# Binder design review: a HicA family toxin

The target is a type II toxin-antitoxin system HicA family toxin from Rhodocyclales.

Target sequence: MSNKAKQVARLRSLPADFTWDEATRLLKLCGFEQLKSKGGSGRKFRHGSGVKFFAHEPHPEPILKKYALEDLIEALQNAGEIE

Starting minibinder: MNEELLLKGLAFVSSLIPQGEEVYVSGDPKVKELIKKAKNFYFDVDERGELDVREGERFLEELRREYGIDSILERYPSVRRAYEAFKRLIEENQ

Structure prediction before any mutation:
Amino acid sequence: MSNKAKQVARLRSLPADFTWDEATRLLKLCGFEQLKSKGGSGRKFRHGSGVKFFAHEPHPEPILKKYALEDLIEALQNAGEIE
Amino acid sequence: MNEELLLKGLAFVSSLIPQGEEVYVSGDPKVKELIKKAKNFYFDVDERGELDVREGERFLEELRREYGIDSILERYPSVRRAYEAFKRLIEENQ
């Protein structure tokens, strides 16, 4: 099982400890490019297909909440990177 | 001048999104759509680097009319403060 496939399986389990670093690595593995941000905690990503993904970088803990994980899964599906 | 409107608009939406996501625990489809619209607005405005007064006005009107943002504003003072700052700039630039 590839590293991408292992990370996707972990994401789909909606774990309580999924970190921002894990999310950004998975987005990069799935062909998303992080775009420059002008301010705040908002972070922008774009896939080669044109699919956009936006999330707040979590603080003080670097842990993404369930709704952010669900949104990430949807973005990866829309980009055709996962089923 | 336009820079201040841009920054206040982004600040408002940035404060709104996490609180909307916190409220989404109930699974309300209207809250989910509110979050999507807010994220798209932030993304496009930040990429463009500019915010039109009329665009800002239409966005606020849509949030209030269609998504019941008032309950979020009442519950979360930090969101309300950002909302009021942004709204005031829109009104001043008309």

None of these binders has been made or tested, and all structures and binding effects are computed.

## Binder helix 2 and the target's strands

Round 1 tries K39R, which is predicted to bind more weakly than the starting design. Like lysine, the arginine lies against target F54 and forms a salt bridge with target D71, but binder D46 stops nestling against target K44. Keeping the charge is apparently not enough, perhaps because arginine's broader tip fits less well.

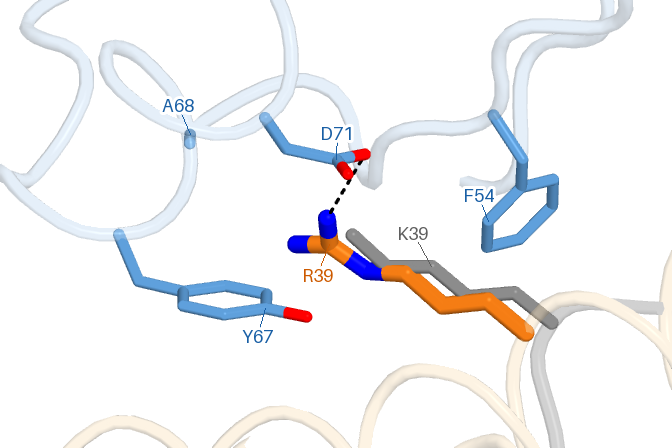
K39R beside target F54, Y67, A68 and D71, with the old side chain gray, the new one orange and target residues blue. Throughout, dashed lines are the polar contacts of just the one model drawn; the discussion ignores those that don't recur across predictions.

Round 2 makes F43L, and predicted binding is much weaker. The phenylalanine in helix 2 rests on target L35, K44, F45, R46 and K52, whereas the leucine variant cannot be placed reliably. A flat ring probably covers this surface, including the hydrocarbon stems of its basic residues, better than leucine can.

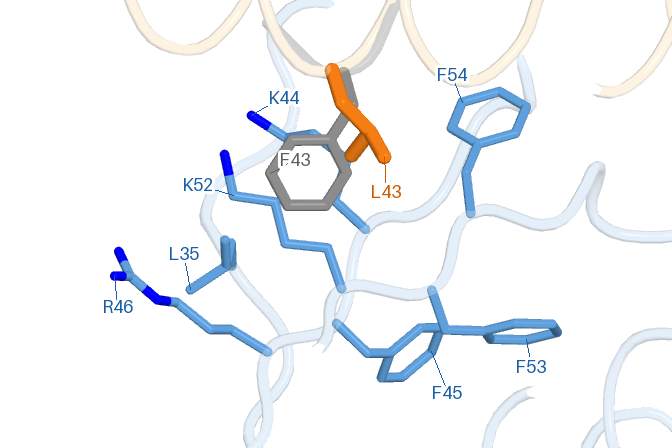
F43L with target L35, K44, F45, R46, K52 and F54.

In round 3, E22L/K32N/D44S is predicted to bind more weakly. Serine gives up binder D44's salt bridge to target K52, while positions 22 and 32 had little contact to lose. Binder P18 shifts from target H56 to Y67, and binder K36 loses its pairing with target E74. The lost charge pairs may matter, but no single change can be blamed.

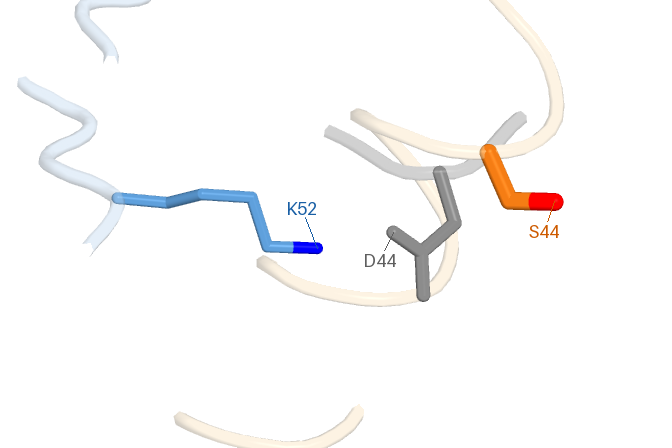
D44S and target K52.

## Around target Y67

E21M, in round 4, also weakens predicted binding. Both side chains reach from helix 1 to target Y67, and binder V25 now touches that ring too. The contacts do not explain the decline.

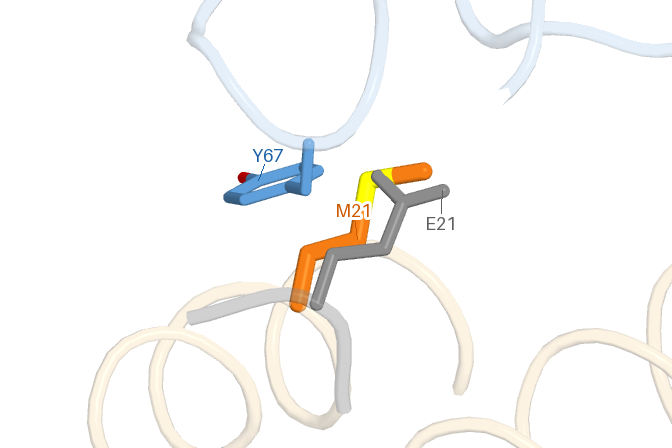
E21M and target Y67.

Round 5 tests K36H, which is predicted to bind about as tightly as the incumbent. This helix 2 position trades a salt bridge with target E74 for hydrogen bonds to target Y67 and D71, and binder K39 gains a hydrogen bond to the backbone of target F54. The exchange looks even, and the starting design remains the incumbent.

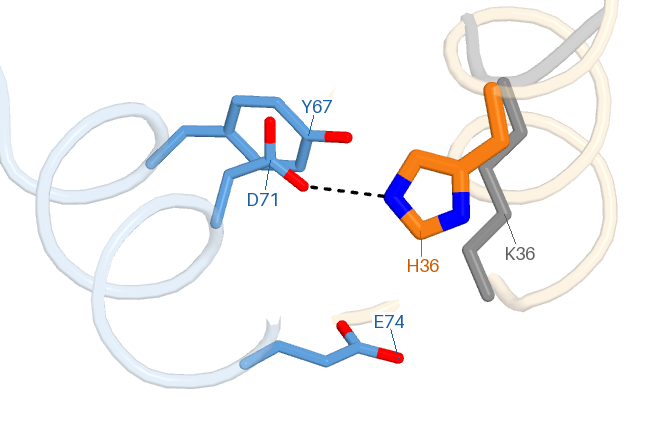
K36H with target Y67, D71 and E74.

## Target H56 and the neighboring strand face

Round 6 combines P18K/F43V/E47D and is predicted to bind more weakly. On the binder, K18 still meets target H56. V43 touches target K44, K52 and F54 but leaves L35, F45 and R46, while the shorter D47 loses the salt bridges to target K44 and R46. Reduced reach is a plausible cause, though the changes cannot be separated.

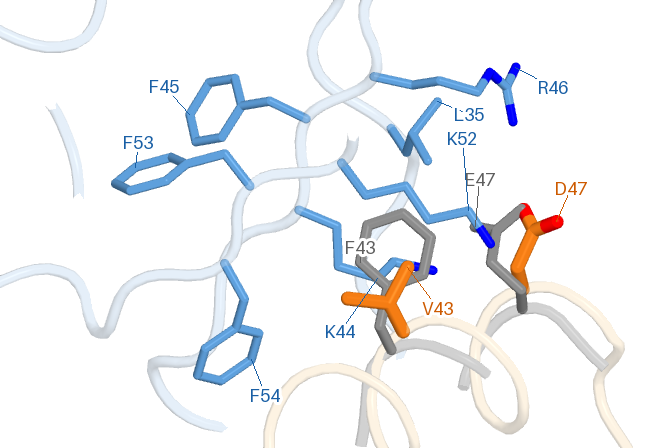
F43V and E47D with target L35, K44, F45, R46, K52 and F54.

With P18I alone, round 7 is predicted to bind much more tightly and becomes the incumbent. Proline and isoleucine both sit against target H56, so a new partner is not the explanation. Isoleucine may cover the histidine ring better, and it restores a backbone NH that could steady helix 1.

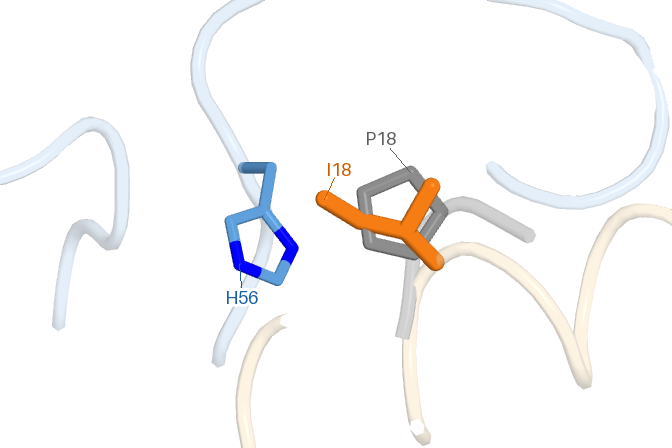
P18I and target H56.

Round 8 adds S14P/E22N/K39R, and the result is expected to bind much more weakly. No dependable binding position emerges. In the incumbent, S14 hydrogen-bonds to target H56, E22 pairs with target K65, and K39 engages target F54 and D71. Proline could disrupt helix 1 and asparagine removes a charge, but only K39R has been tried alone, when it was already unfavorable.

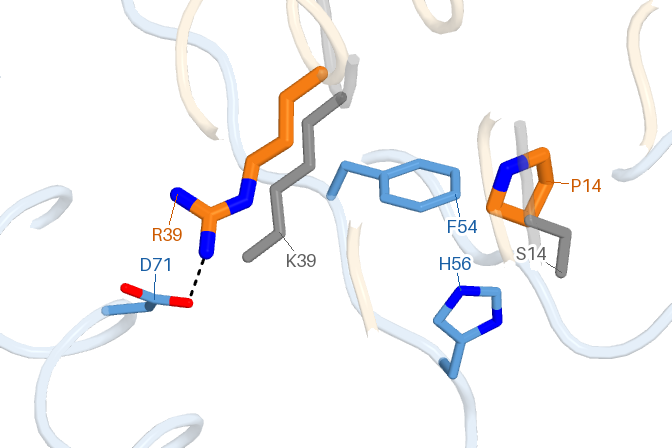
K39R and S14P with target F54, H56 and D71.

F43W, in round 9, is predicted to bind more tightly and is carried forward. Tryptophan keeps target L35, K44, F45 and K52 and exchanges R46 for F54. Binder Y42 gains hydrogen bonds to the backbone of target G39 and G42, and binder S14 settles against target H56. The broader ring seems to seat the binder better, even though binder I17 leaves target F54 and the salt bridges from binder K36 and D44 disappear.

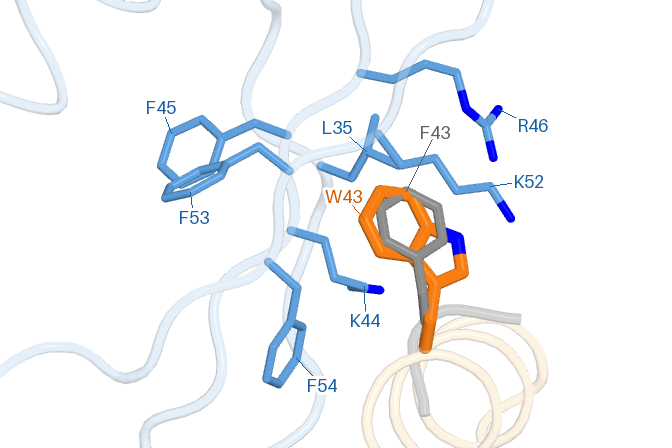
F43W with target L35, K44, F45, R46, K52 and F54.

## The aromatic contacts and their surroundings

Round 10 introduces S15A/P29E/K37V, which tightens predicted binding and becomes the incumbent. None of these positions holds a lasting contact with the target before or after. Binder K39 gains a hydrogen bond to the backbone of target F54, but that bond brought no net gain in round 5. An indirect effect on the binder's helices is possible, and no individual change can take the credit.

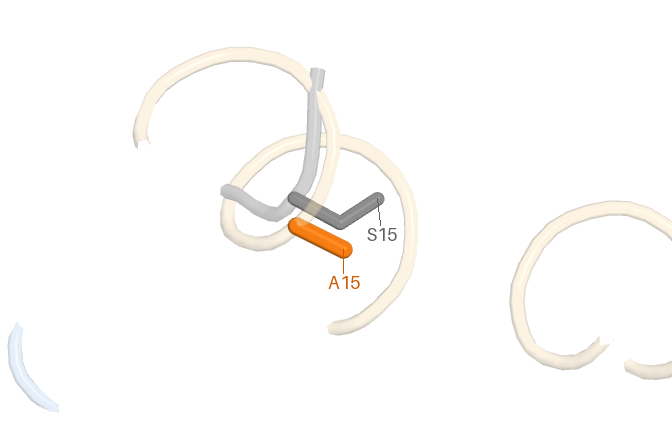
S15A, with no target residue near enough to draw.

In round 11, W43Y is predicted to bind much more weakly. Tyrosine keeps target K44 and K52 and hydrogen-bonds to the backbone of target F45, but loses the nonpolar contacts with L35, F45 and F54. Binder Y42's backbone-directed hydrogen bonds also go, and new bonds from binder Y24 and S26 to target E70 do not compensate. The hydroxyl may pull the ring away from the surface that phenylalanine and tryptophan cover.

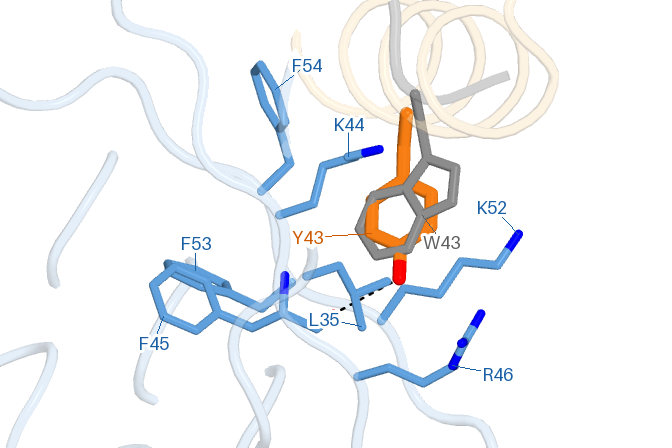
W43Y with target L35, K44, F45, K52 and F54.

Predicted binding is also much weaker for Y24F/I35R/E47D in round 12. The binder's loop residue 24 leaves target Y67, while R35 keeps that contact and adds a salt bridge to target D71. D47 still pairs with target K44 but no longer lies along it. Binder K39 loses its hydrogen bond to target F54, and binder E21 comes close to the like-charged target D71. Any of these shifts could outweigh the added salt bridge.

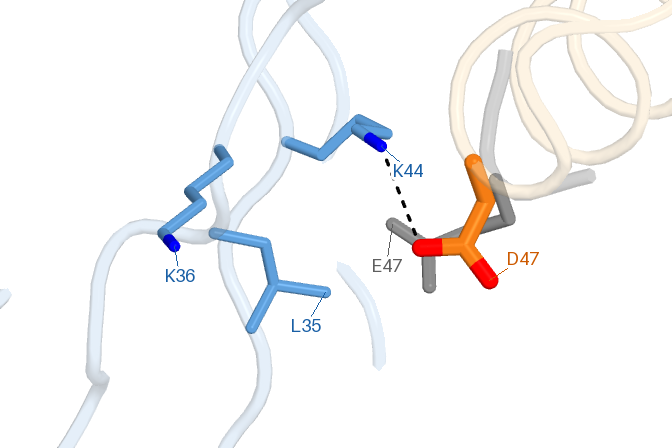
E47D with target L35, K36 and K44.

Round 13 tries I18W, which is predicted to bind much more weakly. Tryptophan still touches target H56, but binder S14 no longer rests against that histidine, and binder Y42 loses its bond to the backbone of target G42. The ring is probably too bulky here and displaces neighboring contacts.

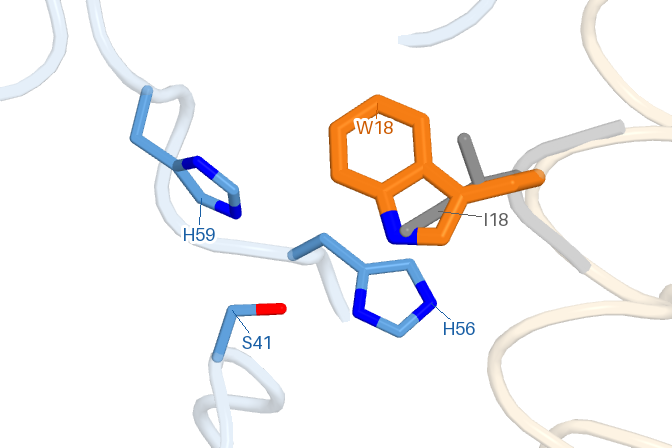
I18W with target S41, H56 and H59.

## The target's basic residues and the periphery

E22K/I35V/D46E, in round 14, is predicted to bind more weakly. Reversing the charge at binder position 22 removes the salt bridge to target K65, while V35 still meets target Y67. E46 keeps the bond to target K38's backbone and the salt bridge to target K44, but neither it nor binder E47 lies snugly against K44 now. Binder Y42 also loses its bond to target G39. Charge and fit may both contribute.

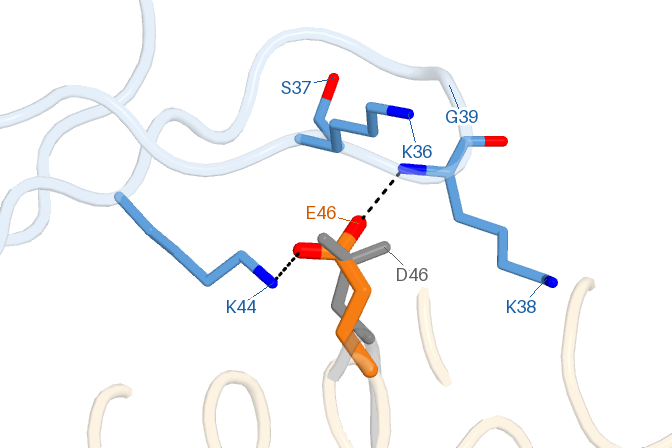
D46E with target S37, K38, G39 and K44.

Round 15 makes R75K, and predicted binding is essentially unchanged, so the incumbent stays. Neither residue at this helix 4 position engages the target consistently, which fits the neutral result.

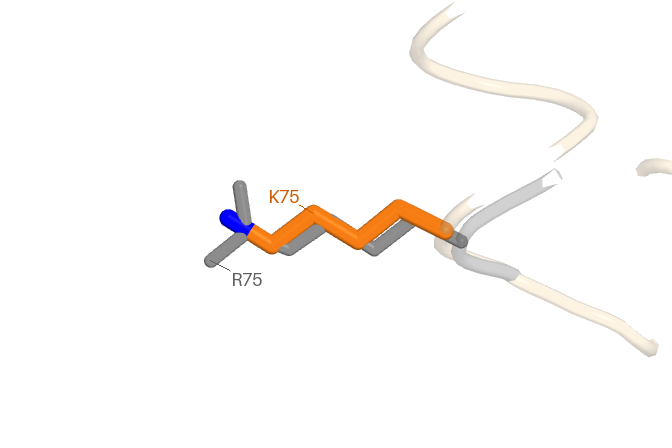
R75K, with no target residue near enough to draw.

In round 16, Y24K/D46S/E47S is predicted to bind more weakly. Both serines hydrogen-bond to target K44, replacing the salt bridges and close side-chain contact of the acids. Binder positions 24 and 35 lose target Y67, and binder K39 loses its hydrogen bond to target F54. Neutral serines probably suit this basic patch less well, although the lost tyrosine confounds the comparison.

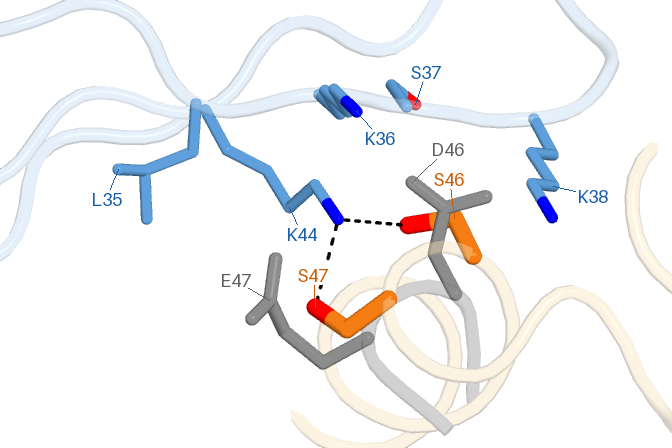
D46S and E47S with target S37, K38 and K44.

## What the target wants from a binder

The best design comes from round 10 and carries S15A/P18I/P29E/K37V/F43W. It is predicted to bind much more tightly than the starting design, with a confidently modelled interface.

Final minibinder: MNEELLLKGLAFVSALIIQGEEVYVSGDEKVKELIKVAKNFYWDVDERGELDVREGERFLEELRREYGIDSILERYPSVRRAYEAFKRLIEENQ

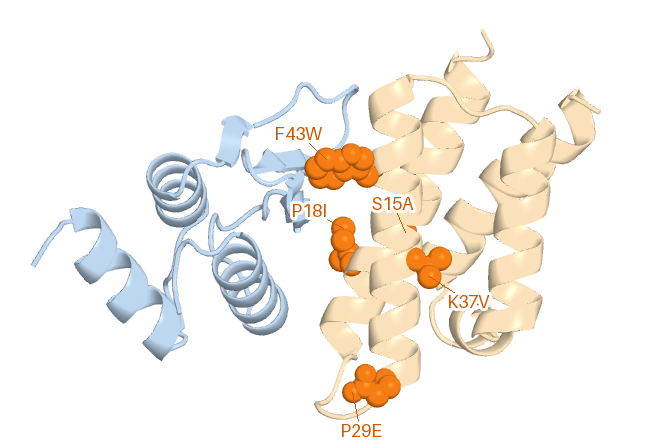
The final complex, with the target pale blue, the binder pale orange and side chains that differ from the start as orange spheres.

The clearest preferences are at binder positions 18 and 43. The predictions favor a medium-sized hydrophobic residue at 18, isoleucine among those tried, against target H56. At 43 they favor a broad aromatic ring, ideally tryptophan, across target L35, K44, F45, K52 and F54. At position 39, lysine is preferred to arginine for meeting target F54 and D71.

Support for the other contacts comes from the modelled structure and combined changes, so it is less certain. Binder S14 and I17 flank target H56, and Y42 bonds to the backbone of target G39 and G42. Binder E21, Y24 and I35 surround target Y67. Acidic side chains appear to suit the target's lysines, with binder D46 and E47 at K44 and binder E22 at K65.

The predictions argue against tryptophan at 18 and leucine or tyrosine at 43, and more tentatively against proline at 14 or resizing or neutralizing the acids at 46 and 47. They favor a close nonpolar fit with complementary charges around it, and an added hydrogen bond or salt bridge does not reliably make up for losing that fit.